# A minibinder against Cas2 from Deinococci

The target is Cas2 from Deinococci, a CRISPR-associated endoribonuclease. Its binding site combines exposed β-strands with neighboring loops and presents hydrophobic, polar and charged side chains.

Target sequence: MSDGRLFAVAYDIVRDSRRVKVANALKAYGERTQYSVFECYLSEKELSELTTRMRHLIRAEEDSVRFYQIRPPVGIVGTGRAHEDKDLFVI

Starting binder, 89 residues: HRRRERVTLEELGLSIVVDVPEDVRIYAGNGVATLAMGDIRFYVAFDPDKGRFVVLGGDQPDSELSPEQRELRAVAQEIARALSEVLRQ

The predicted pose of the binder on its target:
Amino acid sequence: MSDGRLFAVAYDIVRDSRRVKVANALKAYGERTQYSVFECYLSEKELSELTTRMRHLIRAEEDSVRFYQIRPPVGIVGTGRAHEDKDLFVI
Amino acid sequence: HRRRERVTLEELGLSIVVDVPEDVRIYAGNGVATLAMGDIRFYVAFDPDKGRFVVLGGDQPDSELSPEQRELRAVAQEIARALSEVLRQ
Repeated sequence: MSDGRLFAVAYDIVRDSRRVKVANALKAYGERTQYSVFECYLSEKELSELTTRMRHLIRAEEDSVRFYQIRPPVGIVGTGRAHEDKDLFVI
Repeated sequence: HRRRERVTLEELGLSIVVDVPEDVRIYAGNGVATLAMGDIRFYVAFDPDKGRFVVLGGDQPDSELSPEQRELRAVAQEIARALSEVLRQ
């Protein structure tokens, strides 16, 4: 069990005002790497908090937020965490 | 200059070979291929709504991207197409 895992968080939000709120929430957990993608290093608690926050910000019928656990670059030291979980999370 | 690179998404049982520029690194795991060129990143992952692999955030128009970003996205798009083709088999 690791304290944190690296995620690519990709979002597809229909309405601009909701998209801005989603992006702003993600800035607290990570950095934008592409137009609609953030990289976030998330503990189990942080993943739960972020998922809950995303559910409140989006309209599930037309929006999506996808959490892809990704393999960190080989140069990540200090965490030493294995990213063995192979999960796709769609909200 | 380019090299041949094997990209394996072990959990999905998918493997492809692609030609990639020398300065591109590929990290595959958890069903995602992450491509890096310097600080530039693109991600190839399965989109369940579309039923295929896509480049995450890859719809940004060319006018919004540097030449290096366009080059890396093109490699990512090639990988997404190849993985999607193998998935259909």

All structures and effects described here come from computational prediction, not measurement, and real binding may differ. Each mutant is compared with the template, the best design so far, which is initially the starting binder. Mutated residues always belong to the binder.

## Strand 5 and the surrounding loops

The first mutant combines D59→E, in a loop, with P67→E, in the helix. Neither original residue holds a steady contact with the target. With these mutations, predicted binding stays about where it was. E59 reaches target Y35 without evident benefit, and E67 makes no lasting contact.

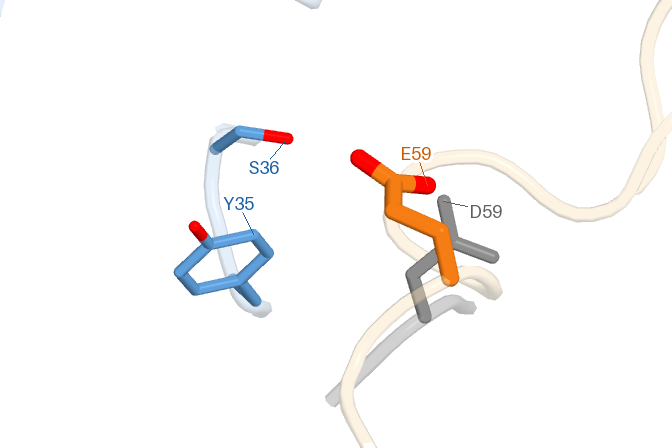
D59→E near target Y35 and S36, with the old side chain in gray, the new one in orange and target residues in blue. In every panel, a dashed line is a polar contact in that particular model; the text goes by what most predictions agree on, which may be fewer bonds.

The next carries N30→V, F42→T and Y43→N. Loop residue N30 rests against target Q69 and K86 and hydrogen-bonds to the H83 backbone. On strand 5, F42 touches target Q34, while Y43 lies against A8, T33, V37 and E39, hydrogen-bonding to T33 and E39. This binder is predicted to stick far worse than the template. It has no reliable pose. Asparagine is too short to replace the tyrosine ring, a plausible cause, although the other mutations may contribute.

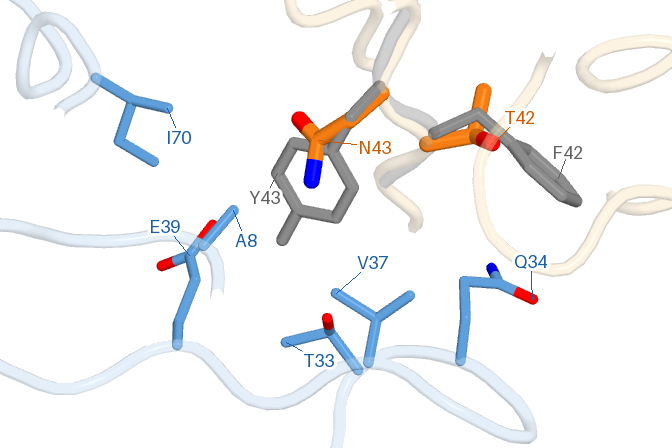
Y43→N and F42→T, overlaid on the template's pose, with target A8, T33, Q34, V37 and E39.

Y43→K changes the same tyrosine, alongside P48→T at a loop proline that grazes target R66, Y68 and V90. Under this pair, computed affinity drops sharply. The model cannot place the binder with confidence. Lysine could in principle pair with target E39, but probably covers A8 and V37 poorly, and losing proline may loosen the loop.

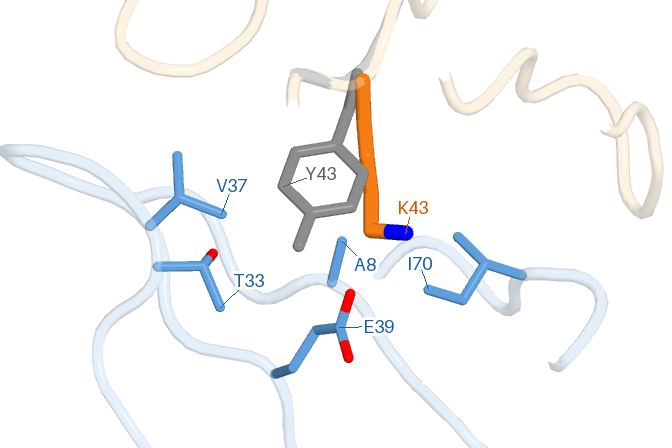
Y43→K, overlaid on the template's pose, with target A8, T33, V37 and E39.

F42→V and Y43→F alter the strand 5 aromatics, and G57→K replaces a loop glycine that skims target residues Q34 to V37. This variant is expected to be a much weaker binder. Its placement is again uncertain. Phenylalanine lacks tyrosine's hydrogen-bonding hydroxyl and lysine may be too large for position 57, but their effects cannot be separated from that of V42.

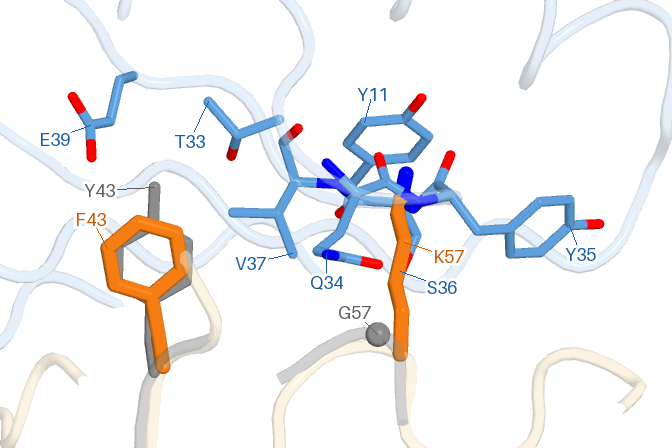
Y43→F and G57→K, overlaid on the template's pose, with target T33 to V37 and E39.

F42→Q replaces the ring beside target Q34, and F46→Y changes a residue whose backbone hydrogen-bonds to target Y68. Here, modelled binding is essentially unchanged. Both contacts persist, and binder Y43 also touches Q34. Position 42 apparently needs no ring, and a backbone bond depends little on the side chain.

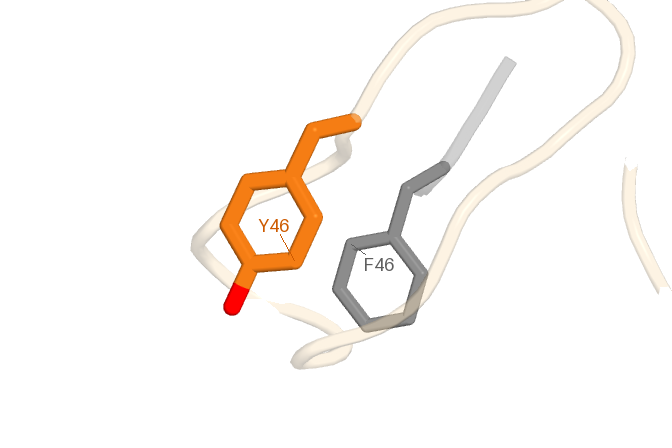
Close-up of F46→Y, with no target residue near enough to be drawn.

## Strand 3 and contacts across the site

R25→Q and G29→A, both on strand 3, are combined with D59→E. Of the original residues, only G29 brushes the target, at Q69 and R71. The resulting binder is predicted to hold about as well as the template. A29 settles against target R71, but binder E59 and D47 both lie near target D12, where repulsion may offset any gain.

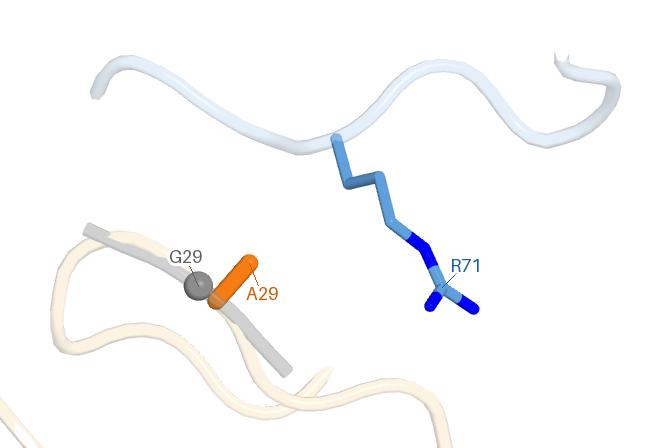
G29→A beside target R71.

The following mutant has A28→V, P48→A and L56→F. A28 lightly touches target R71, P48 lies near R66 and Y68, and loop residue L56 sits against target A10 and Y68. Predicted affinity falls steeply. No dependable pose emerges. Phenylalanine may overfill the leucine's space, though the other two mutations could also be responsible.

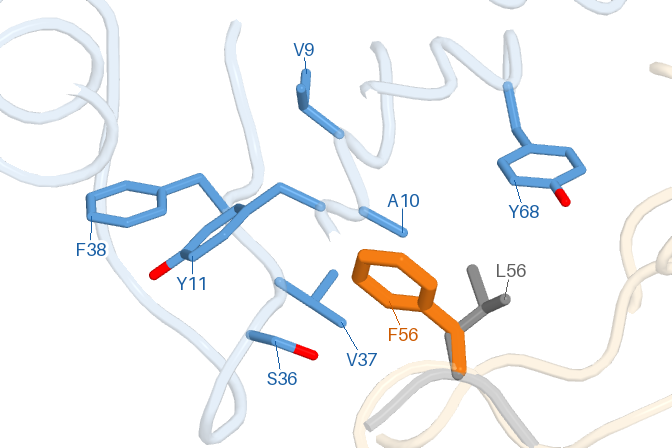
L56→F, overlaid on the template's pose, with target A10, V37 and Y68 among its neighbors.

A28→L enlarges the residue bordering target R71, while D49→E lengthens a loop aspartate salt-bridged to target R66. In the model, this variant is about as effective a binder as the template. L28 stays marginal and E49 loses the bridge. A new salt bridge between binder R41 and target E39 may compensate.

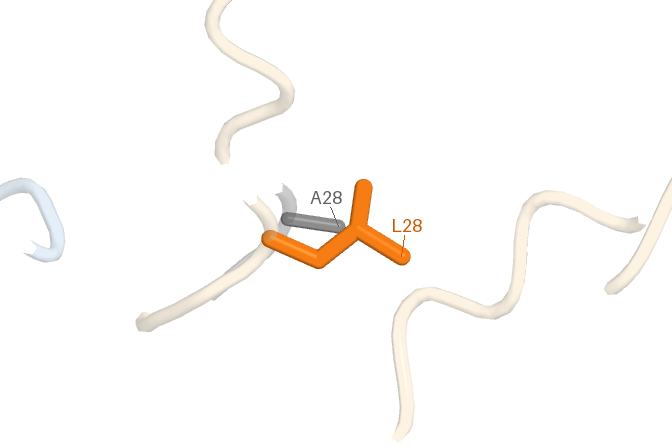
Close-up of A28→L, with no target residue near enough to be drawn.

D19→E changes a strand 2 residue with no steady target contact, and P48→A again replaces the proline near target R66, Y68 and V90. With this pair, predicted binding gets worse. The pose is uncertain. Every mutant lacking P48 fares poorly, suggesting that its rigidity positions binder D47 and D49 beside target R66, although it is never changed alone.

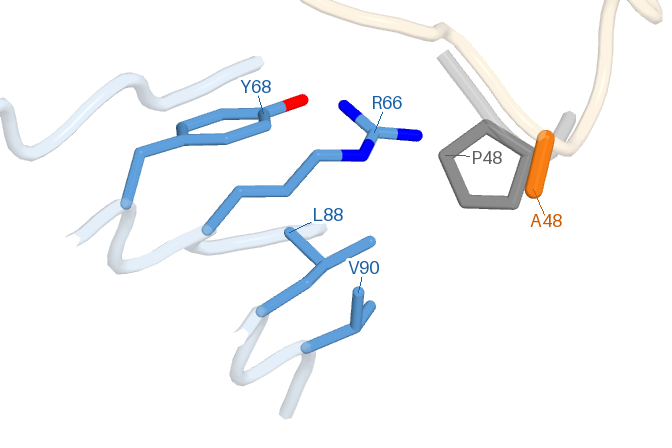
P48→A, overlaid on the template's pose, with target R66, Y68, L88 and V90.

E10→D, E11→F and N30→D all fall in loops. E10 has no steady partner, E11 touches target K86, and N30 contacts target Q69, H83 and K86. This binder is expected to stick less well than the template. It yields no trustworthy pose. Aspartate cannot donate a hydrogen bond as asparagine can, and F11 removes a negative charge near K86; either might matter.

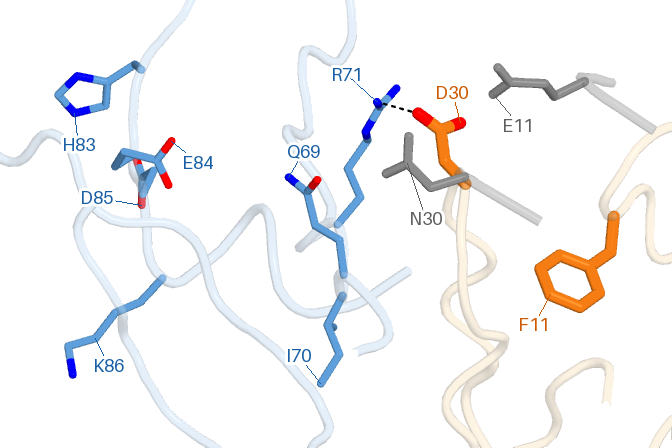
N30→D and E11→F near target Q69 to R71 and H83 to K86.

R41→G and F46→L change strand 5 residues whose backbones hydrogen-bond to target Q34 and Y68, respectively. Computed affinity barely moves. Both bonds survive, consistent with these positions acting mainly through the backbone. Binder N30 loses its contact with target Q69, Y43 loses its packing and hydrogen bond with target T33, and D47 approaches target D12, all at little apparent net cost.

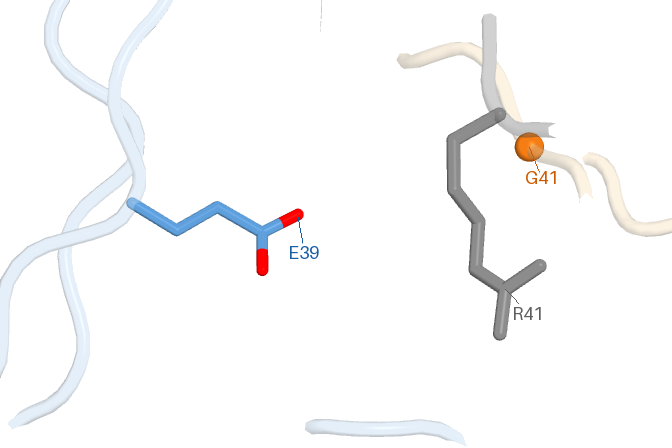
R41→G near target E39.

N30→L replaces the asparagine beside target Q69, H83 and K86, and A45→G removes a strand 5 methyl group resting on target Y68. This variant is predicted to be a far weaker binder. The model finds no convincing placement. Glycine gives up that packing and may destabilize the strand, while leucine's share of the loss is unknown.

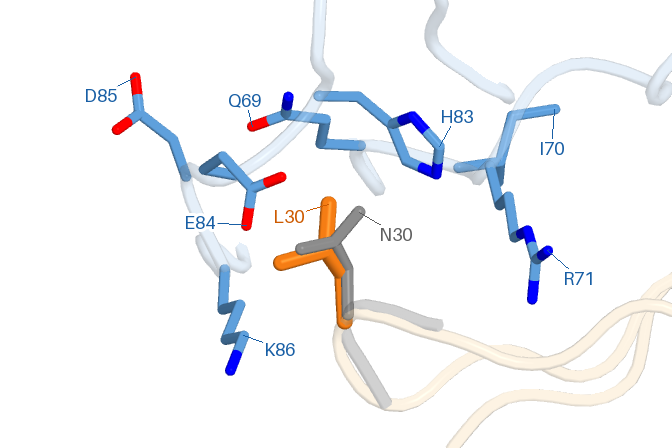
N30→L, overlaid on the template's pose, with target Q69 to R71 and H83 to K86.

## The R71–P73 loop and the rest of the interface

R25→Q, Y27→V and F42→Q come next. R25 has no steady contact, Y27 on strand 3 leans on target P73, and F42 touches target Q34. With these mutations, predicted binding gets better, and all three enter the template. V27 contacts both target R71 and P73, Q25 grazes V74, and Q42 stays against Q34. Binder A36 also reaches target P73, and R41 reaches T33. Both glutamines appeared in neutral mutants, so valine is the likeliest contributor, perhaps by allowing a closer approach.

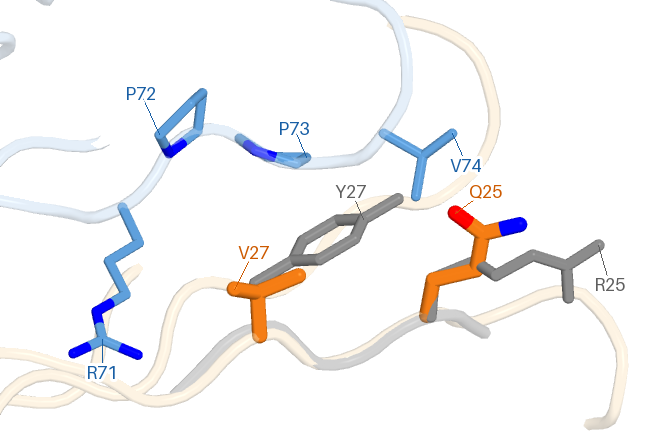
Y27→V and R25→Q beside target R71, P72, P73 and V74.

L56→D and G57→S alter the leucine against target A10 and Y68 and the glycine close to Q34, S36 and V37. This binder is modelled to stick much worse than the template. Its pose is unresolved. A charge probably suits this hydrophobic patch poorly, and position 57 may have little room for a side chain.

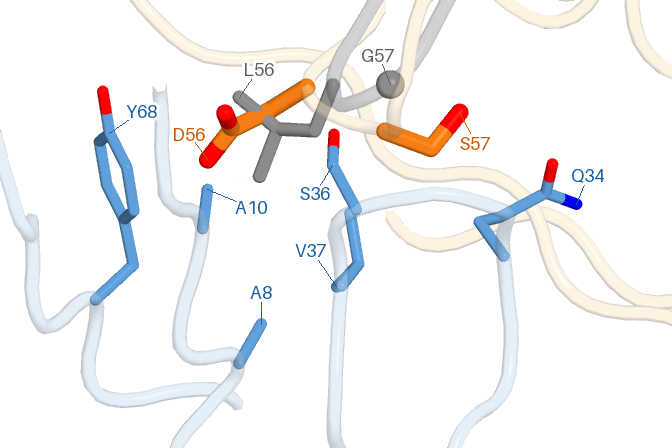
L56→D and G57→S, overlaid on the template's pose, with target A8, A10, Q34, S36, V37 and Y68.

V27→Y restores tyrosine where valine touches target R71 and P73, and D49→E again changes a salt-bridge partner of target R66. Expected affinity moves downward. Y27 retains only P73, E49 loses the bridge, and binder A36 and Y43 lose contact with target P73 and I70, respectively. Since D49→E was tolerated in an earlier combination, the ring at 27 is the more probable cause.

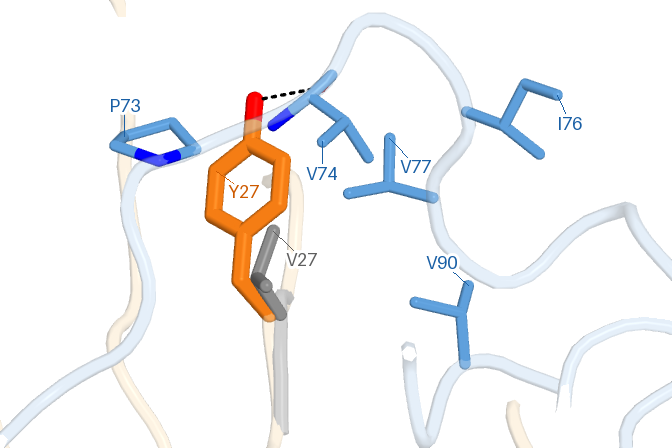
V27→Y, with the template overlaid on the mutant's pose, near target P73, V74, I76, V77 and V90.

G29→A returns at the glycine skimming target Q69 and R71, now with R88→N at a helix position lacking steady contact. This variant is a stronger binder in the prediction and becomes the template. A29 still touches only lightly and N88 has no steady partner, but binder N30 gains a hydrogen bond to the target Q69 backbone. Alanine may steady strand 3, although the contacts do not establish which mutation helps.

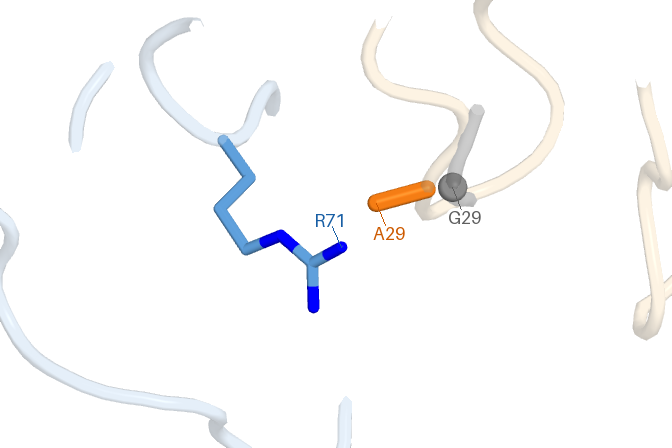
G29→A next to target R71.

D59→E changes the aspartate now grazing target Y35, and A82→R changes a helix residue with no steady contact. Predicted binding stays roughly level, so the template is retained. Neither new side chain engages the target. The backbone of binder G57 gains hydrogen bonds to target S36, without a clear benefit.

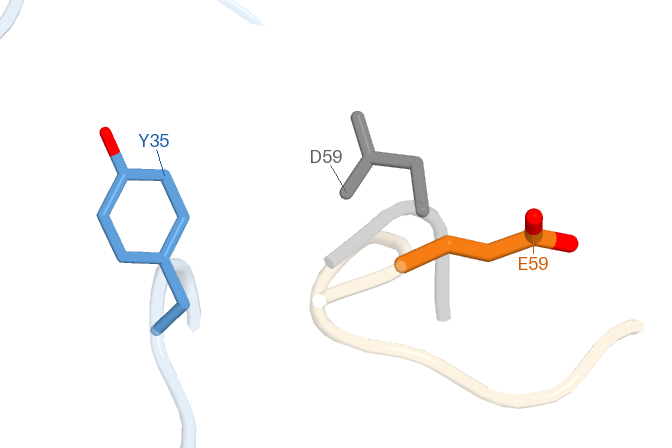
D59→E near target Y35.

V27→E replaces the valine against target R71 and P73, and N30→Y replaces the asparagine that touches target Q69 and bonds to its backbone. This binder is predicted to stick better than the template, and both mutations are kept. E27 lies along target R71, P72 and P73 and forms a salt bridge with R71. Y30 gives up the hydrogen bond but covers target Q69 and I70, while the binder G57 backbone bonds to target S36. Charge pairing and broader packing are both plausible contributors, and neither is tested alone.

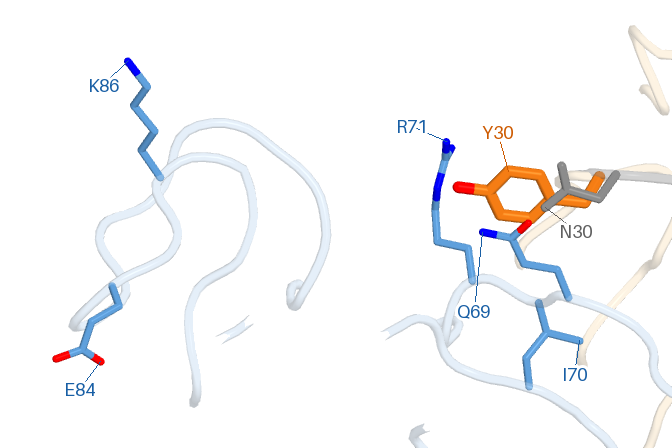
N30→Y near target Q69, I70, R71, E84 and K86.

## The interface as a whole

This last mutant is the best design overall. It differs from the start by R25→Q, Y27→E, G29→A, N30→Y, F42→Q and R88→N, and is predicted to bind far better, with a confidently modelled interface.

Final binder: HRRRERVTLEELGLSIVVDVPEDVQIEAAYGVATLAMGDIRQYVAFDPDKGRFVVLGGDQPDSELSPEQRELRAVAQEIARALSEVLNQ

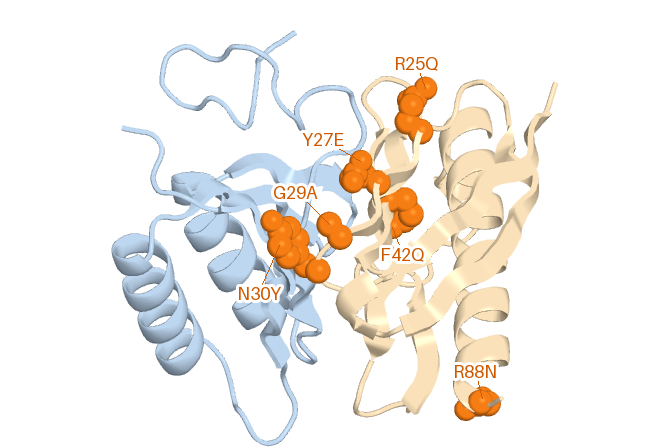
The final complex, with the target in pale blue, the binder in pale orange and side chains that differ from the start as orange spheres.

The predictions favor a binder whose strand 5 backbone hydrogen-bonds to target Q34 and Y68 through positions 41 and 46, where side chains can vary. Between them, tyrosine at 43 covers target A8 and V37 and bonds to T33 and E39, while glutamine serves at 42. Compact hydrophobic residues, V32, A45 and L56, surround target Y68, and aspartate at 47 pairs with target R66.

Along target Q69 to P73, the model prefers glutamate at 27, alanine at 29 and tyrosine at 30. Valine also serves at 27, where tyrosine appears less suitable. Mutations at 59, 67 and 82 bring no evident gain.

The predictions argue against replacing binder Y43, P48 or G57, removing the methyl group at 45, or placing a ring or negative charge at 56. Mutants with valine, leucine or aspartate at 30 also fare poorly. Each of these changes comes with other mutations, so the cautions remain inferences.